# Side Chains at the Interface of a CheY Minibinder

The target is the chemotaxis protein CheY: MKRCLIADKSEIIRTVARHYLEQAQVEVLEADSADAALALIRDKGTDAVILDWRLPGKTTIEILSALRFGDKAKRPLVIYATTENDPADLSRAFAAGANSYLMKPFDQSSFMESMANAGVAA

The starting binder is: MTEEERKALENWRNGIKSISMLVNRLENEGGKMSKRERKELLNMIGLYILLFIKIVEKHLREQ

Predicted structure:
């Protein structure tokens, strides 16, 4: 029913996130670059994206701007994934359209809390 | 070495770094953790190791 994109260059992070999502019966797409992520969102649509703060190819702001120009009905909820608790960076991500944040590396409880905070219903 | 092989090795290095961060957290902060928190971190480390091994096995099969 629900589909989530994991956009992160780190294969272990994508694999752990997939593990948690599949336990919740969520269909998972993966991308390791900004262009691949945007193409998947455009071509297949997703309900949510876990967007890594340093995804190769484009800045976070560029990616969030591209999502904002897309079809409003197809616009995914954004979980901003980062390794640093930097209030200025988090503020910029939220201002640009992120719906929640997720600190890496994450366990299942923090992962699910971030998804819920973004508005991703079970 | 091919570009695919180099990317795989970089991913393996990054995976090991993630696990090392968790082990370092346990070593440096474990004495300050509750019993439940320490158990949760150990379970997390175990899961990351298990999934990392699956990633390596997948890459070896693809050669």
């Amino acid at each position: 029913m629900k589909r989530c994109l994991i956009a992160d260059k780190s294969e272990i992070i994508r694999t752990v996130a997939r593990h948690y999502l599949e336990q919740a019966q969520v269909e998972v797409l993966e991308a390791d670059s900004a262009d691949a992520a945007l193409a998947l969102i455009r071509d297949k649509g997703t309900d949510a994206v876990i967007l890594d703060w340093r995804l190769p190819g484009k800045t976070t702001i560029e990616i969030l701007s591209a999502l904002r120009f897309g079809d409003k009905a197809k616009r995914p909820l954004v979980i901003y994934a980062t390794t640093e608790n930097d209030p200025a960076d988090l503020s910029r991500a939220f201002a640009a359209g992120a719906n929640s944040y997720l600190m890496k590396p994450f366990d299942q409880s923090s992962f699910m809390e971030s998804m819920a905070n973004a508005g991703v219903a079970a | 070495m091919t570009e695919e092989e180099r990317k795989a090795l970089e991913n393996w290095r990054n995976g090991i770094k993630s696990i090392s961060m968790l082990v370092n957290r346990l070593e440096n902060e474990g004495g300050k953790m509750s019993k439940r928190e320490r158990k949760e971190l150990l379970n997390m480390i175990g899961l990351y190791i298990l999934l990392f091994i699956k990633i390596v096995e997948k890459h070896l099969r693809e050669q």

Every structure and every effect on binding described here comes from computation rather than experiment.

## Around target P105 and the H19–Y20 patch

Problem: Binder R25, in helix 1, only grazes target P105. Is the R25L variant expected to keep, gain or lose binding?

Solution: It is likely to lose binding, so the starting binder remains the template, the best design so far. The variant cannot be placed reliably, and so slight an original contact does not explain the loss.

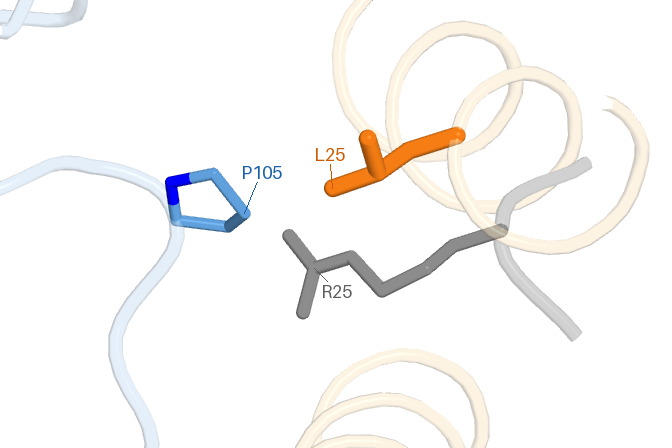
R25L near target P105, with the old side chain gray, the new one orange and the target's residues blue. Here and below, any dashes link polar atoms that lie close in one sampled model; the description keeps to bonds found in a majority of the models.

Problem: Binder M44, in helix 2, rests against target P105, F106 and D107. Does M44K improve predicted binding?

Solution: No, it is predicted to bind worse, and the template stands. No dependable pose emerges, but lysine's charge may be costly to bury here, even beside an aspartate.

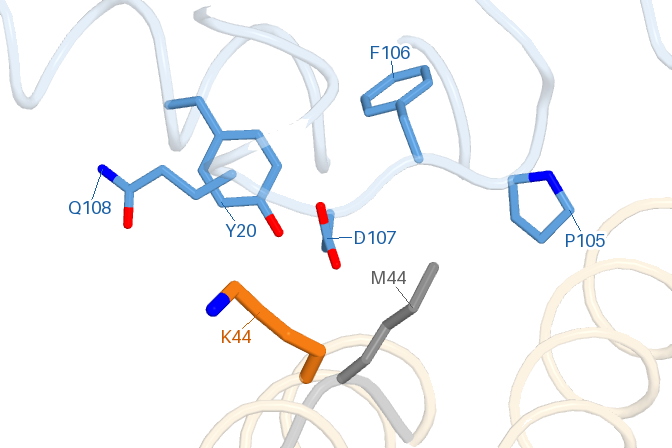
M44K with target Y20, P105, F106, D107 and Q108.

Problem: Binder L47, in helix 2, lies against target H19 and Y20. Does L47N make a weaker binder in the model?

Solution: Yes, the predicted binding is weaker, and leucine stays. The new contacts are uncertain, but a small polar amide probably covers two aromatic rings less well.

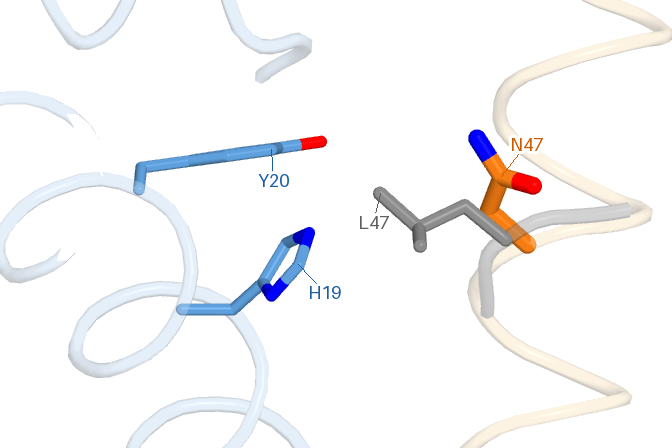
L47N beside target H19 and Y20.

Problem: The template's M44 touches target P105, F106 and D107. Should M44Q be expected to keep, gain or lose binding?

Solution: It is likely to gain binding, and the swap enters the template. Q44 hydrogen-bonds to the backbone of target F106 and still touches D107, though binder Y48 loses contact with target I12. A neutral amide seems to suit this site because it can pair with exposed backbone.

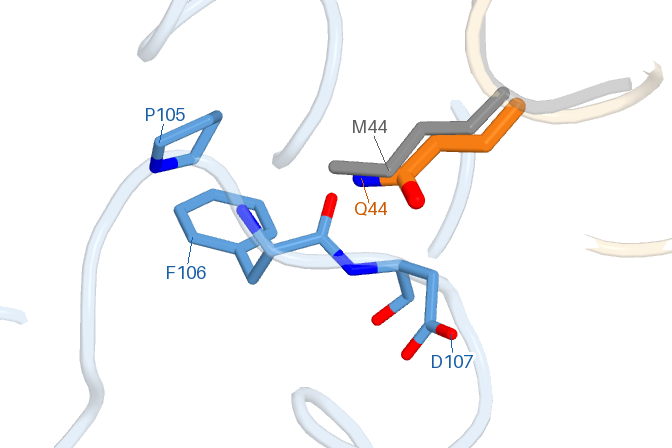
M44Q alongside target P105, F106 and D107.

Problem: Binder L22, in helix 1, leans on target P105. Does L22I make the modelled binder bind better?

Solution: No, it is predicted to bind far worse, and the template keeps leucine. There is no trustworthy pose to inspect. Isoleucine branches closer to the backbone, which may spoil the fit against the proline ring or strain the helix.

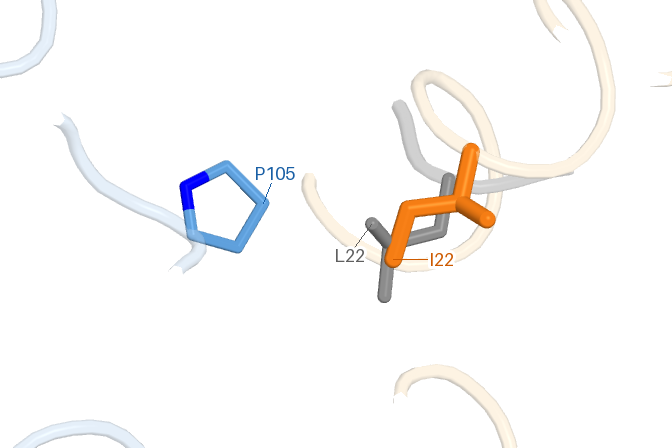
L22I near target P105, with the variant laid onto the earlier design's pose.

## Around target E11

Problem: Binder I55, in helix 2, nestles against target E11, I12 and T15. Is I55R expected to make a weaker binder?

Solution: Yes, a far weaker one by prediction, so I55 stays. The bound arrangement is unresolved. Arginine could in principle pair with target E11, but compact nonpolar packing appears to matter more here.

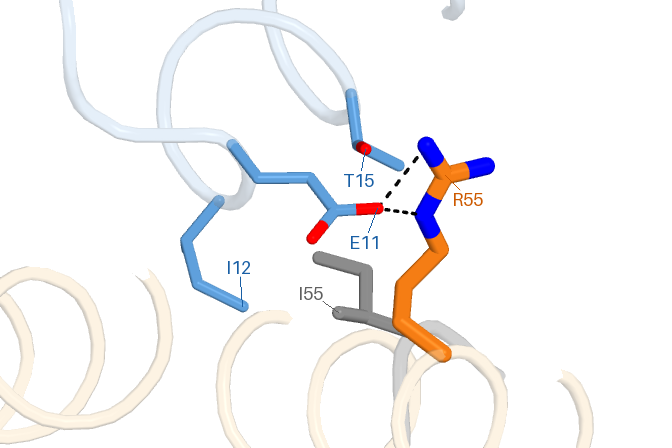
I55R with target E11, I12 and T15.

Problem: Binder N11, in helix 1, touches target E11 and hydrogen-bonds to its backbone. Is N11S likely to keep, gain or lose binding?

Solution: A large gain is predicted, and this variant becomes the template. Binder S11 still touches target E11, but now hydrogen-bonds to its side chain. The short hydroxyl is plausibly well placed to donate to the carboxylate.

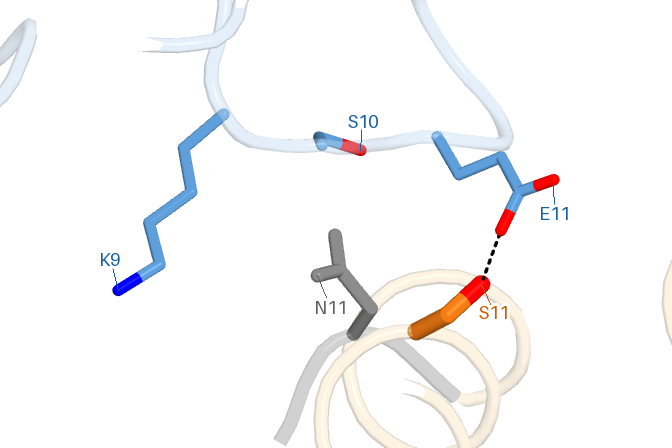
N11S beside target K9, S10 and E11.

## The target's P105–S109 stretch and neighbouring helix

Problem: Binder E40, in helix 2, makes no steady contact, though in the starting design it lies near the similarly charged target D107. Does E40R improve predicted binding?

Solution: Yes, predicted binding goes up, and R40 joins the template. It forms a salt bridge with target D107 and a hydrogen bond to S109, while binder Q44 gains a bond to the backbone of target P105. Turning repulsion into attraction is the likely benefit.

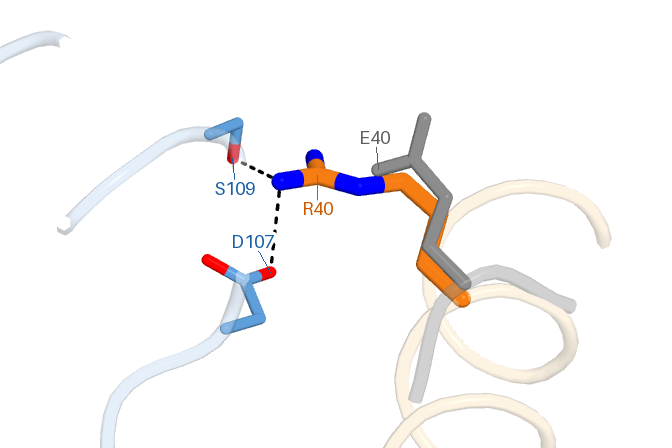
E40R with target D107 and S109.

Problem: In the current template, Y48 of helix 2 sits among target I12, V16, P105 and F106 and hydrogen-bonds to the F106 backbone. Does Y48W weaken modelled binding?

Solution: Yes, modelled binding is far weaker, and tyrosine stays. W48 keeps those contacts and adds target I13, while binder Q44 gains hydrogen bonds to target Y20 and the Q108 backbone. However, binder R40 loses its links to target D107 and S109, and binder S11 no longer packs against target E11. The larger ring may shift the binder, trading valuable contacts for lesser ones.

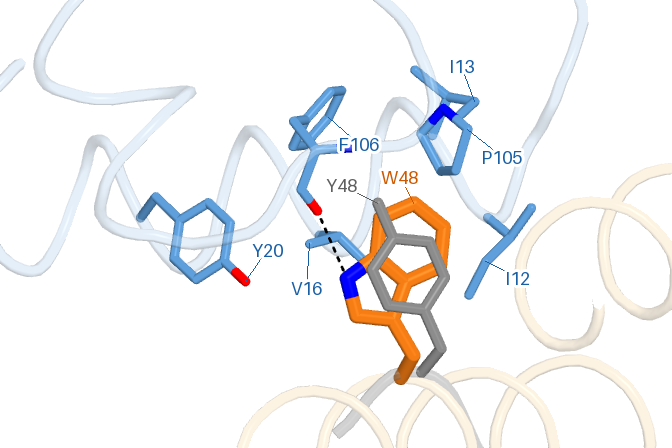
Y48W among target I12, I13, V16, Y20, P105 and F106.

## Along the target's K9–V16 stretch

Problem: Binder S11 both touches and hydrogen-bonds to target E11. Is S11T predicted to bind better?

Solution: No, it is predicted to bind far worse, so the template keeps serine. T11 touches target E11 without the hydrogen bond, and binder Y48 loses contact with target I12. The extra methyl group may turn the hydroxyl away from its partner.

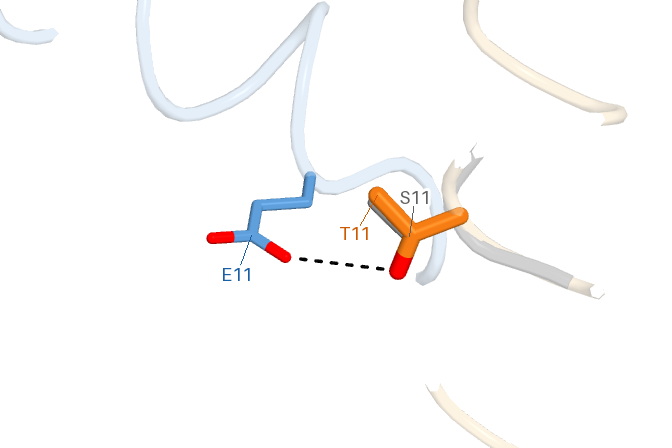
S11T next to target E11.

Problem: Binder Y48 contacts target I12, V16, P105 and F106, with a hydrogen bond to the F106 backbone. Is Y48Q expected to keep, gain or lose binding?

Solution: A large loss is expected, and Y48 remains. The model gives no reliable placement. Glutamine can hydrogen-bond but lacks the ring's broad surface. Together with the tryptophan trial, this suggests a site fitted to tyrosine's size and shape.

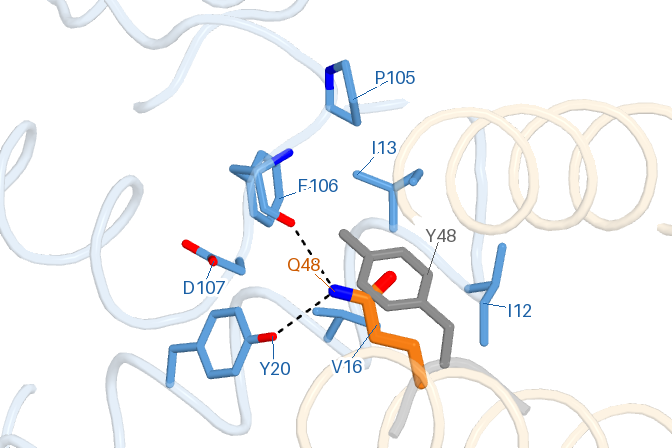
Y48Q with target I12, I13, V16, Y20, P105, F106 and D107.

Problem: Binder N14, in helix 1, rests on target S10. Does N14L make a weaker binder in the model?

Solution: It is not weaker, just about equivalent by prediction, and the template is unchanged. L14 reaches target K9 as well as S10, but binder S11 loses its packing against target E11, and binder R40 its hydrogen bond to target S109. These changes may cancel out.

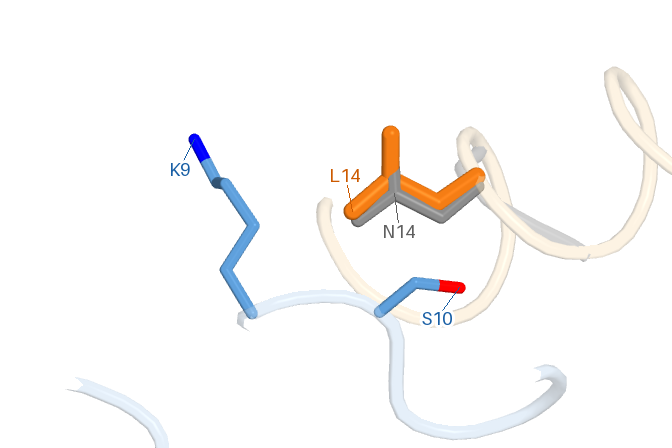
N14L beside target K9 and S10.

## The target's P105–D107 loop and the end of binder helix 1

Problem: Binder Q44 hydrogen-bonds to the backbone of target P105 and F106 and touches D107. Should Q44Y keep, gain or lose predicted binding?

Solution: It is likely to lose a great deal, so glutamine stays. Its contacts cannot be assigned with confidence, but a rigid, bulky ring probably crowds the loop and cannot reproduce the amide's bonds.

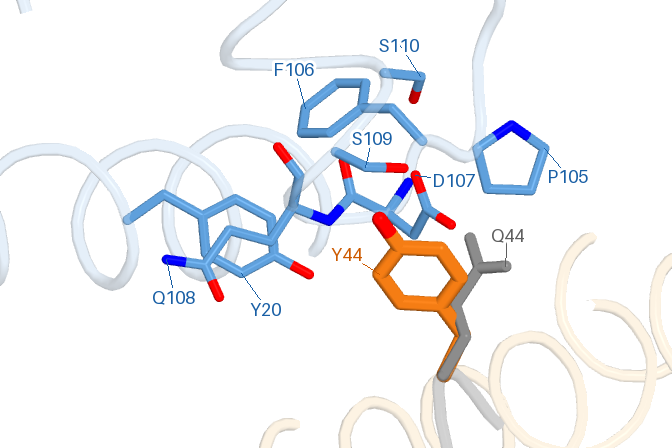
Q44Y laid onto the earlier design's pose, with target Y20 and P105 through S110.

Problem: Binder N28, late in helix 1, has no lasting contact with CheY. Does N28K improve modelled binding?

Solution: No, modelled binding stays about the same, and the swap is not carried forward. K28 finds no steady partner either, presumably because it lies outside the interface.

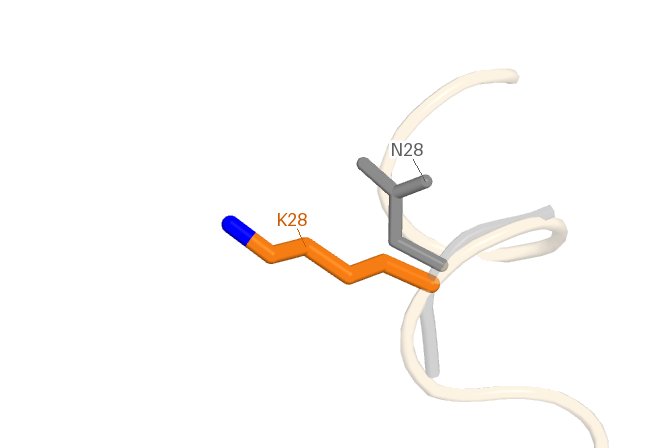
N28K, with no target residue close enough to be drawn.

Problem: Binder G31, at the end of helix 1, also lacks a steady target contact. Is G31P expected to make a weaker binder?

Solution: No, the predicted binding is roughly equivalent, and the template keeps glycine. P31 likewise makes no persistent contact. Proline often disrupts helices, but may be tolerated where this one is already ending.

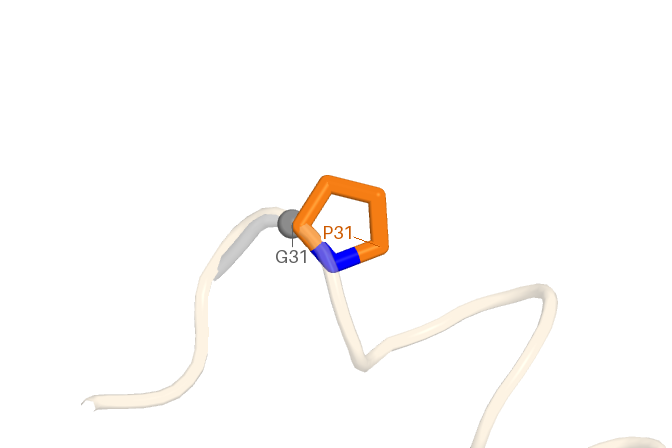
G31P, with no target residue near enough to show.

Problem: Binder Q44 lies against target D107 while bonding to the P105 and F106 backbone. Is Q44R expected to keep, gain or lose binding?

Solution: It is likely to lose binding, and the template stands. R44 forms a salt bridge with target D107, touches F106 and D107, and keeps the P105 backbone bond, but loses the one to F106. As with lysine, positive charge seems a poor substitute for a well-fitted neutral side chain.

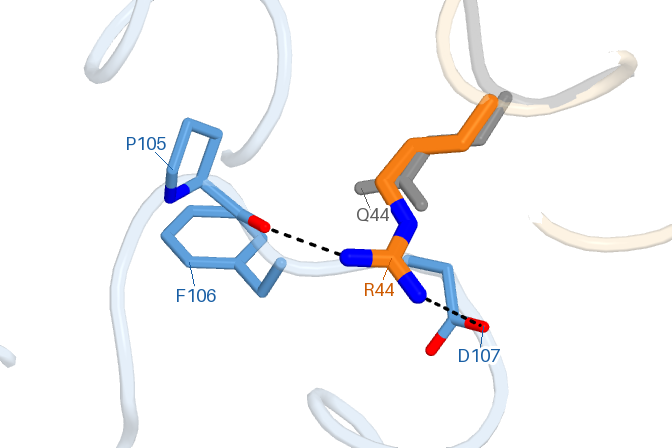
Q44R with target P105, F106 and D107.

## The whole interface

The best design carries N11S, E40R and M44Q. It is predicted to bind far better than the starting binder, and its interface is modelled with confidence.

Its sequence is: MTEEERKALESWRNGIKSISMLVNRLENEGGKMSKRERKRLLNQIGLYILLFIKIVEKHLREQ

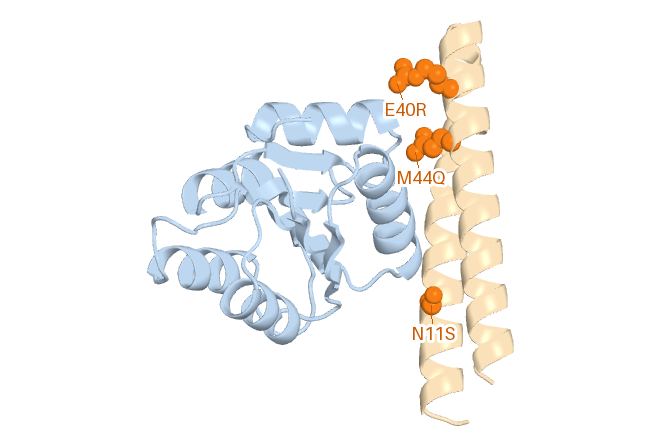
The final complex, with CheY pale blue, the binder pale orange and the side chains that differ from the start as orange spheres.

The predictions favor a nonpolar core on binder helix 2: L47 against target H19 and Y20, L51 against T15, V16 and H19, and I55 against E11, I12 and T15. Binder position 48 does best with tyrosine, which combines ring packing with a bond to the target's F106 backbone. From helix 1, binder M21 and L22 cover target P105.

Around this core, they favor closely matched polar groups on the binder: serine at 11 for target E11, glutamine at 44 for the target's P105 and F106 backbone, and arginine at 40 for target D107 and S109. Binder K58 and H59 also engage target E11, and binder E10 pairs with target K9, though no trial tests these.

The predictions argue against asparagine at binder position 47, arginine at 55, an acid at 40, positive charge or a bulky ring at 44, and leucine at 25. Even conservative swaps carry large predicted costs when they add branching near the backbone at 11 or 22, or enlarge the ring at 48. Binder positions 14, 28 and 31 tolerate the swaps tried, with no predicted gain.